The target is the tail tube GTA-gp10-like protein from Azospirillum.

Target sequence: MSNANPHRGEVALVLGGTSVALRPSYEAIVEWEERLGRGTTEILMRLGASAFRVAELAAIVGAAARAGGATMTDADAGRLIVADGQVEVIPVVAKLLKHALTGGKDPEPGEAGAAVTGESPSAA

Starting nanobody, numbered sequentially along the chain: QVQLQESGGGLVEAGGSLRLSCLGSGLTSTLLLQGWFRQAPGKEREFVASIIVRTRSPNYADSVKGRFTISRDNAKNTVYLQMSSLKPEDTAVYYCAGVPLDSLGVWGQGTQVTVSS

Backbone model:
């Protein structure tokens, strides 16, 4: 079992009673985009439309879990998602996809409307 | 709660142009992502374009790339879809969509675009 590492944008998901670290690495993103035939922004927007199949969730979770150190196949992920219930998994996948878009960072509330001061322009 | 309202739909001849607008209200400053989907009769809702709010980085479906342009005016909380070289197969109800930071997503009510041949 791997603990999710926030510095890598990892998100924890409980599958079959075990916590799995989901990592939005370059390799995971390429894999789920190829599998779904869609870019990550489109995938995330489609989650809000409830137009997702369990196989699609399984592909995202499987790729991200392997990037996080698990040996889970997509089929294993899909079986556990069905057993645990898709409704519990969808919000975690949405968070994972958001981390993929932000480079692994949690966006702060109001960030788009407030100046970001977290820049470090110190002489480097 | 974020609300999205589309405008700018209508009837246009093939080869023509049309600009759709999507006005956001409520807490639109918490949006990560906005975009457009469309739905033709008897078909599933399909992706058209998206834009990341902070960076304005756009993404397009292959079927519209080179003909449609998505943009955003952050001061007006408005996203635009400039459509040119329109074809009859672009006929659809166009839906604005947004992904807030804290929730799955929101949809507008849709605006009809009809392209006559």
């Amino acid at each position: 079992m791997s603990n999710a590492n926030p510095h890598r944008g990892e998100v924890a998901l409980v599958l079959g009673g075990t916590s799995v670290a989901l990592r939005p690495s370059y390799e995971a993103i390429v894999e789920w985009e190829e599998r779904l035939g869609r870019g990550t922004t489109e995938i995330l927007m489609r989650l809000g439309a409830s137009a997702f199949r369990v196989a699609e969730l399984a592909a995202i979770v499987g790729a991200a879990a392997r990037a996080g150190g698990a040996t889970m196949t997509d089929a294993d992920a899909g079986r556990l998602i069905v057993a645990d219930g898709q409704v519990e998994v969808i919000p975690v996948v949405a968070k994972l996809l958001k981390h993929a878009l932000t480079g692994g960072k949690d966006p702060e509330p109001g960030e788009a409307g407030a100046a970001v001061t977290g820049e470090s322009p110190s002489a480097a | 709660q974020v609300q999205l309202q589309e405008s700018g739909g209508g009837l246009v001849e093939a080869g023509g142009s049309l600009r759709l607008s999507c006005l956001g209200s409520g807490l639109t400053s918490t949006l990560l992502l906005q975009g457009w989907f469309r739905q033709a009769p008897g078909k599933e809702r399909e992706f058209v374009a998206s834009i990341i709010v902070r960076t304005r980085s756009p993404n397009y479906a292959d079927s519209v790339k080179g003909r449609f342009t998505i943009s955003r005016d952050n001061a007006k909380n408005t996203v635009y879809l400039q459509m040119s070289s329109l074809k009859p197969e672009d006929t659809a109800v166009y839906y604005c969509a947004g992904v807030p930071l804290d929730s799955l997503g929101v949809w507008g009510q849709g605006t009809q675009v009809t392209v006559s041949s």

Every structure and binding change here comes from computer prediction, with nothing measured in the lab.

How does predicted binding shift, if at all, with the G35D and S50R variant? It shifts sharply downward, and the starting design remains the incumbent. In that design, Gly35 in CDR1 grazes the target's Met45, while Ser50 in CDR2 hydrogen bonds to the target's Thr41. The variant has no reliable placement on the target. Two larger, charged side chains may be hard to fit here, though either swap could be responsible.

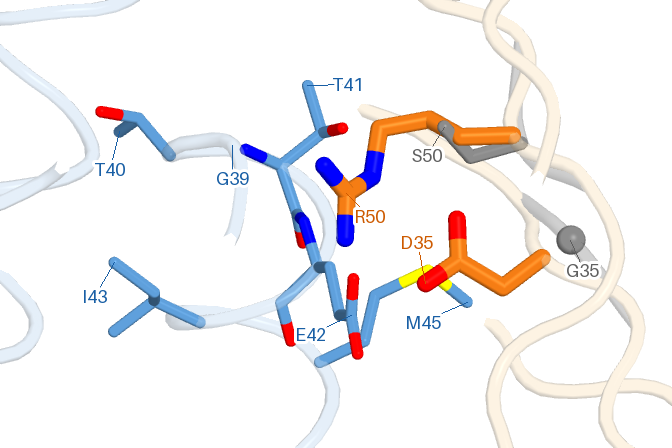
G35D and S50R laid onto the earlier design's pose near the target's Thr41, Glu42 and Met45, with old side chains in gray, new ones in orange and target residues in blue. In every panel, a dashed line is a polar contact in that particular model; only those that persist from model to model count as bonds in the text.

Would the I52Y variant be preferred over the incumbent for engaging the target? No, neither is predicted to bind better. The nanobody's Ile52 rests against the target's Thr41, whereas tyrosine reaches the target's Leu101 instead, and the nanobody's Ser50 loses its hydrogen bond. The new contact may simply offset what is lost.

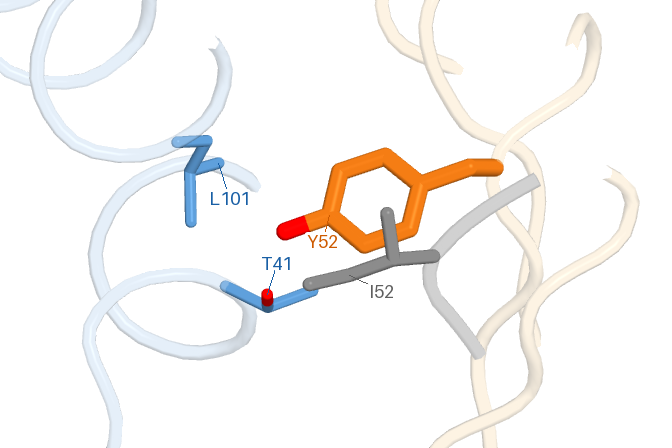
I52Y with the target's Thr41 and Leu101.

Is the L32K variant predicted to strengthen or weaken binding? It is predicted to weaken it greatly. Leu32 in CDR1 lies against the target's Lys98, whose long hydrocarbon stem makes a reasonable partner for leucine. With lysine in its place, no convincing complex emerges. A likely reason is that the swap replaces a hydrophobic contact with two neighboring positive charges.

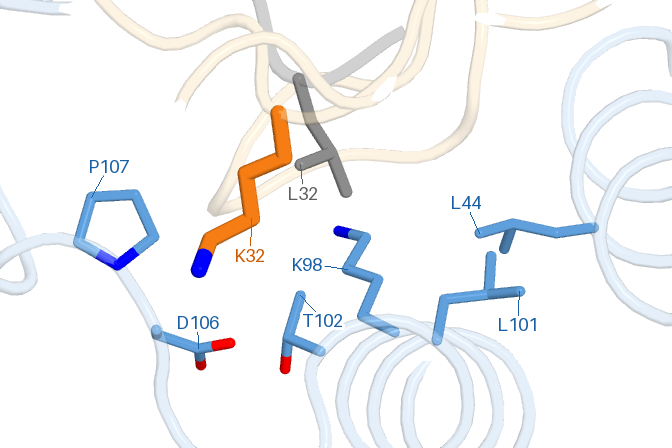
L32K with target residues including Lys98, Leu101 and Pro107.

What happens to predicted binding with L33I and V53I together? It stays about level, so neither swap is kept. Leu33 in CDR1 touches the target's Thr41 and Met45, and isoleucine keeps both while adding the target's Leu44. In CDR2, Val53 only brushes the target's Ala112, and isoleucine finds no lasting partner. The nanobody also repositions and loses the Ser50 hydrogen bond, so these conservative swaps seem to rearrange the fit without improving it.

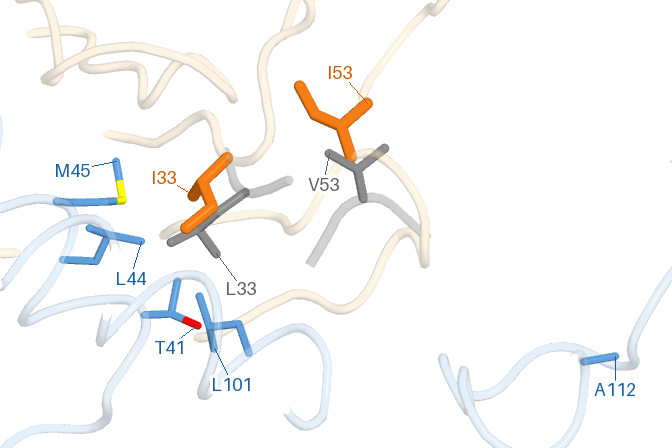
L33I and V53I with target residues including Thr41, Leu44, Met45 and Ala112.

Would the L31R variant engage the target better than the incumbent? No, the incumbent is predicted to bind better. Leu31 in CDR1 has only a glancing contact with the target's Ala112, and arginine makes no consistent contact at all. So small a change in contacts does not explain the loss.

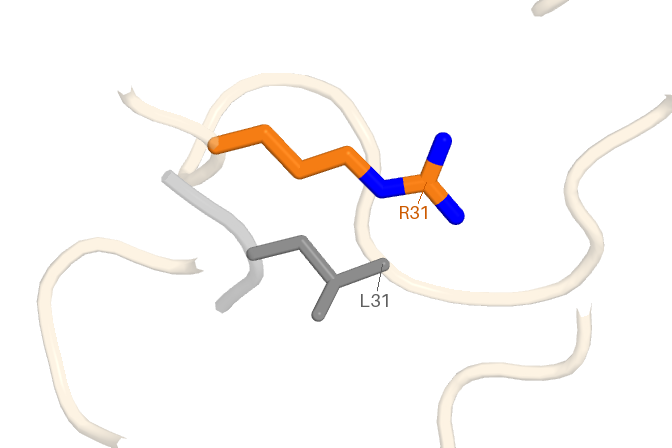
L31R, with no target residue near enough to be drawn.

Does the L33R variant strengthen or weaken predicted binding? Neither, as it comes out about the same and the incumbent stays. Arginine gives up leucine's contact with the target's Met45, but hydrogen bonds to the target's Thr41 and lies along both that residue and the target's Leu101. As the nanobody resettles, its Leu32, Phe37 and Ala97 pick up the target's Pro107, Glu42 and Met45 respectively, while its Ser50 hydrogen bond disappears. Arginine's long stem and polar tip may let it stand in for leucine on this partly polar surface.

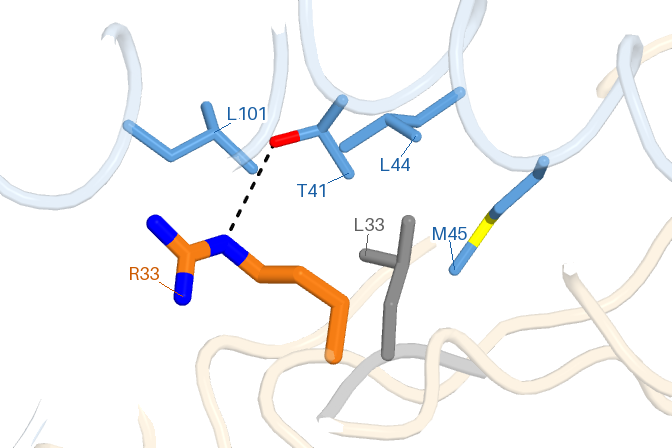
L33R with the target's Thr41, Leu44, Met45 and Leu101.

Which way does predicted binding move with V99L and L104V? It moves downward, and both CDR3 swaps are dropped. Val99 sits against the target's Leu44 and Met45, while leucine keeps Leu44 and trades Met45 for Lys98. Shortening the nanobody's Leu104 to valine loses the target's Ile90. The nanobody changes position and its Glu44 gains a salt bridge to the target's Arg53, but this apparently cannot make up for the missing hydrophobic contacts. The two swaps' effects cannot be separated.

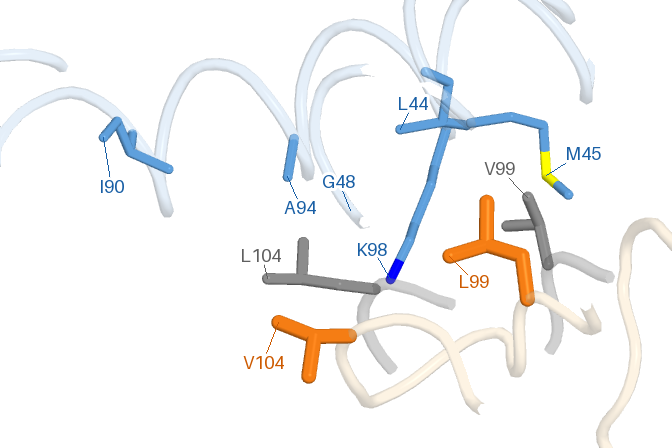
V99L and L104V with target residues including Leu44, Met45, Ile90 and Lys98.

Would the S50V variant be favored over the incumbent? Yes, it is predicted to bind better, and it becomes the new incumbent. Valine cannot make serine's hydrogen bond to the target's Thr41, but it nestles against both Thr41 and Met45. With the accompanying adjustment in pose, the nanobody's Leu33 reaches the target's Leu101, and its Phe37 reaches the target's Ala49. Threonine has a methyl group as well as a hydroxyl, and with methionine beside it, this spot appears to value a compact hydrophobic partner above a hydrogen bond.

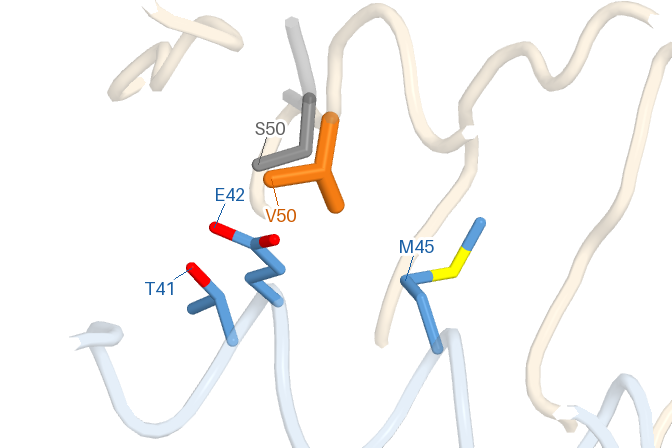
S50V with the target's Thr41, Glu42 and Met45.

Is V50L expected to strengthen or weaken binding? It is expected to weaken it, so valine stays. Leucine still touches the target's Thr41 and Met45 and extends to Glu42, but the nanobody moves and its Leu33 loses the target's Leu101. The longer side chain may prop the surfaces apart, which suggests that size matters at position 50 as well as hydrophobicity.

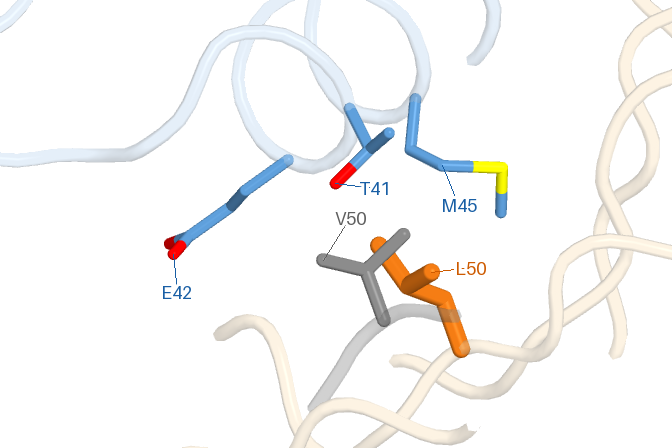
V50L with the target's Thr41, Glu42 and Met45.

How does modelled binding respond to L33I combined with D102L? It falls steeply, and the incumbent holds. The nanobody's Leu33 now touches the target's Thr41, Leu44, Met45 and Leu101, and isoleucine, in an altered pose, keeps all but the last. At position 102 in CDR3, aspartate and leucine alike only skim the target's Lys98. Removing a negative charge near that lysine may hurt, as may losing the target's Leu101. L33I was tolerated earlier, but that was with a different partner swap and before S50V, so the blame cannot be pinned on D102L.

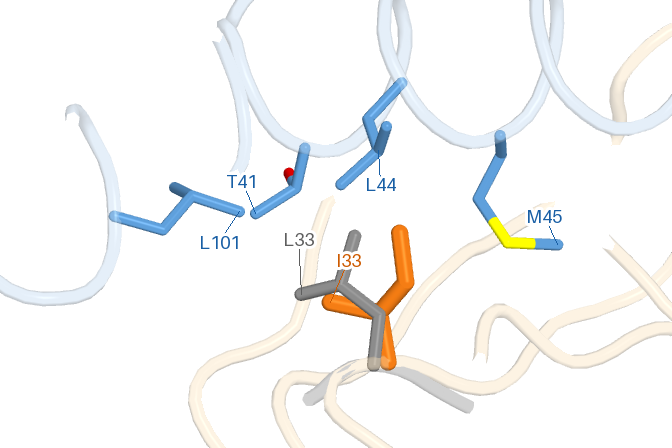
L33I with the target's Thr41, Leu44, Met45 and Leu101.

Would a variant with V99R and G105D be preferred over the incumbent? No, the prediction favors the incumbent. Arginine keeps valine's contacts with the target's Leu44 and Met45, but brings a positive charge close to the target's Lys98. Further along CDR3, aspartate meets the target's Gly48, which Gly105 hardly reached. The nanobody is displaced, losing Ser103's backbone hydrogen bond to the target's Lys98, Phe37's contact with the target's Arg46 and Leu104's with the target's Ile90. Charge repulsion is a plausible cause, though the aspartate may contribute.

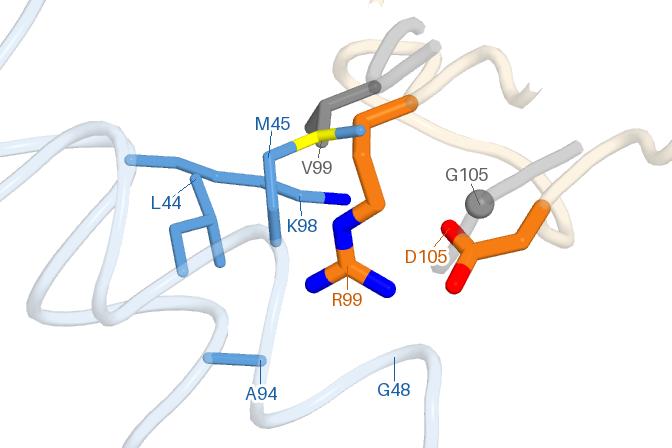
V99R and G105D with target residues including Leu44, Met45, Gly48 and Lys98.

Are L32I and R54I together predicted to strengthen or weaken binding? They are predicted to weaken it, and neither is kept. The incumbent's Leu32 touches the target's Lys98 and Leu101, but isoleucine retains only Lys98 as the pose changes. In CDR2, Arg54 has no regular partner, while isoleucine finds the target's Pro107 and Val116. Those outlying contacts may be worth less than the one lost on the target's helix, although either swap could account for the drop.

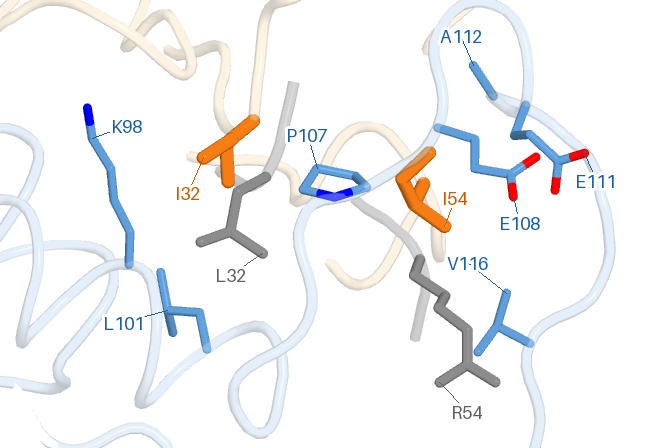
L32I and R54I with target residues including Lys98, Leu101, Pro107 and Val116.

How does predicted binding shift with V99I and L101W? It shifts upward, and this variant takes over as the incumbent, with both swaps joining S50V. Isoleucine holds the target's Leu44 and Met45 as valine did, offering the same branching near the backbone and slightly more bulk. Tryptophan at CDR3 position 101 preserves leucine's backbone hydrogen bond to the target's Lys98 and its contact with the target's Pro107, and it adds the target's Asp106 as the nanobody adjusts. A broad ring plausibly covers this target loop more fully, but neither swap is tested alone.

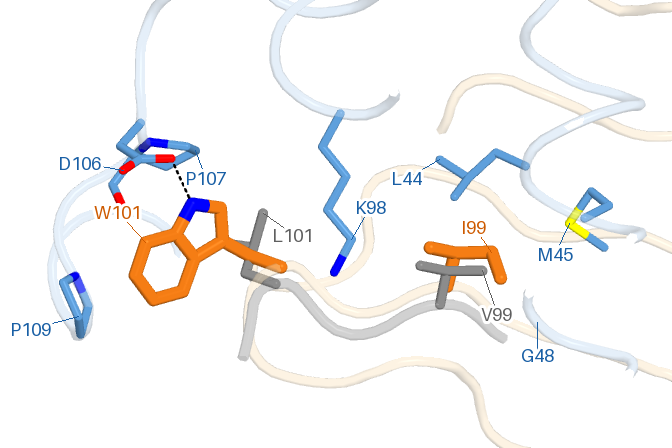
V99I and L101W with target residues including Leu44, Met45, Lys98, Asp106 and Pro107.

Would the G35K variant be a better choice than the incumbent? No, the incumbent is predicted to bind far better. The nanobody's Gly35 lies just within reach of the target's Met45, and with lysine there the prediction cannot settle on a bound arrangement. The earlier variant carrying G35D had the same trouble, albeit alongside S50R. Since opposite charges give similar results, this position may lack room for a sizeable side chain or be too enclosed for any charge.

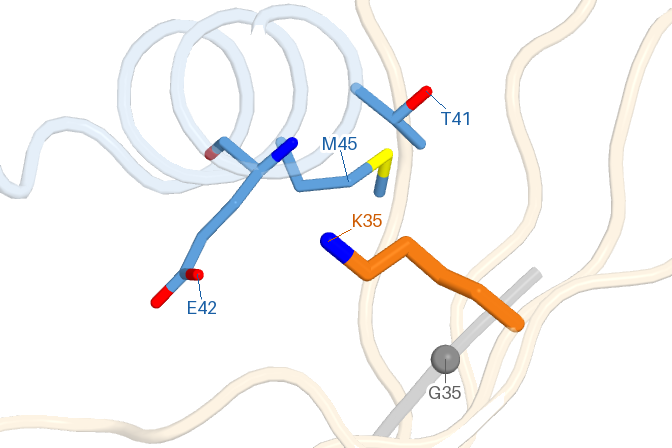
G35K with the target's Thr41, Glu42 and Met45.

Does T28Y strengthen or weaken computed binding? Neither, since it stays about the same, and the swap is left behind. Thr28 in CDR1 makes only passing contact with the target's Val116, and tyrosine forms no stable contact. The position seems too peripheral for a larger ring to help.

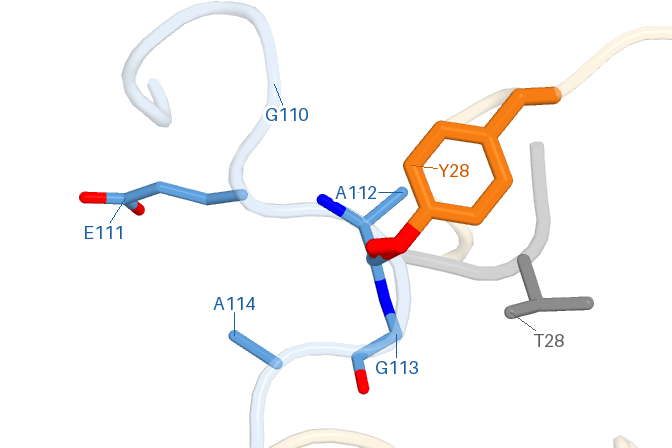
T28Y, with the old binder laid onto the new pose, near the target's Gly110 to Ala114.

What does G105M do to predicted binding? It raises it, making this variant the incumbent. Gly105 in CDR3 has no dependable contact, whereas methionine lies across the target's Met45, Gly48 and Ala49. Glycine and alanine leave a shallow spot on a helix, which a flexible hydrophobic side chain can plausibly fill. The gain comes despite a change in pose that separates the nanobody's Phe37 from the target's Arg46 and its Leu104 from the target's Ile90.

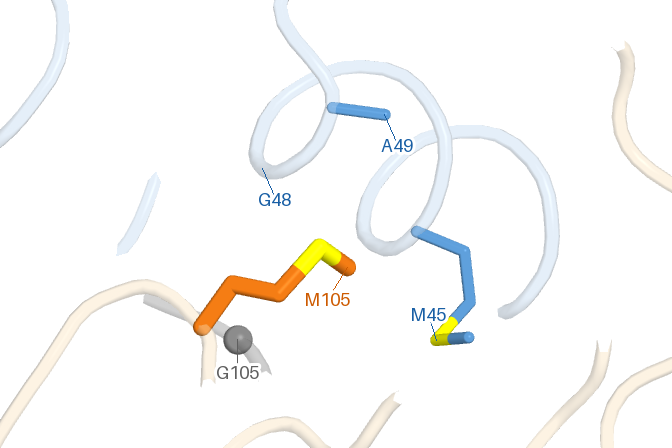
G105M with the target's Met45, Gly48 and Ala49.

This last variant is the best overall. It carries S50V, V99I, L101W and G105M, has a confidently modelled interface and is predicted to bind far better than the starting design.

Final sequence: QVQLQESGGGLVEAGGSLRLSCLGSGLTSTLLLQGWFRQAPGKEREFVAVIIVRTRSPNYADSVKGRFTISRDNAKNTVYLQMSSLKPEDTAVYYCAGIPWDSLMVWGQGTQVTVSS

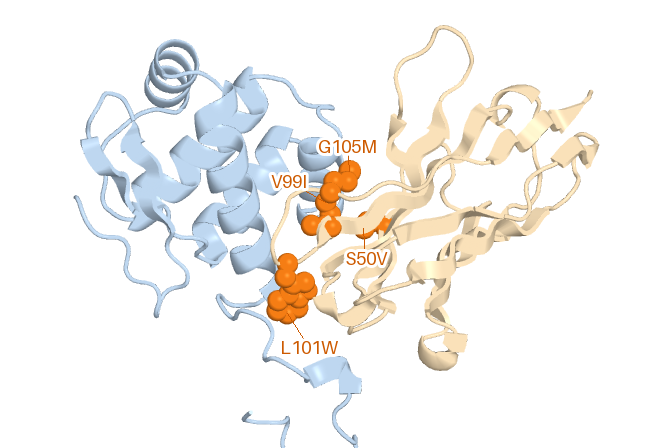
The whole final complex, with the target in pale blue, the nanobody in pale orange and the side chains that differ from the start as orange spheres.

The predictions favor a nanobody that covers the target's helix from Thr41 to Ala49 with well-fitted hydrophobic side chains, centered on Met45. On the nanobody, that means compact valine at 50, isoleucine at 99 and methionine at 105, supported by Leu33, Ile52 and Leu104 and the framework's Phe37, Phe47 and Trp107. The other anchor is the target's Lys98, which hydrogen bonds to the CDR3 backbone at Pro100, Trp101 and Ser103 and has the nanobody's Leu32 alongside. The ring of Trp101 covers the target's Thr102, Asp106 and Pro107, though its predicted benefit is known only together with Ile99. At the edge, the nanobody's Arg54 forms a salt bridge with the target's Glu111.

The predictions argue against positive charge near the target's Lys98, as at nanobody position 32 and probably 99. They also disfavor a large or charged replacement for Gly35, lengthening Val50 to leucine, and arginine at 31. Asp102 is prudent to keep, although its role is never isolated. Tyrosine at 28 or 52 brings no predicted gain, so added bulk seems to pay only where the target's surface has a place for it.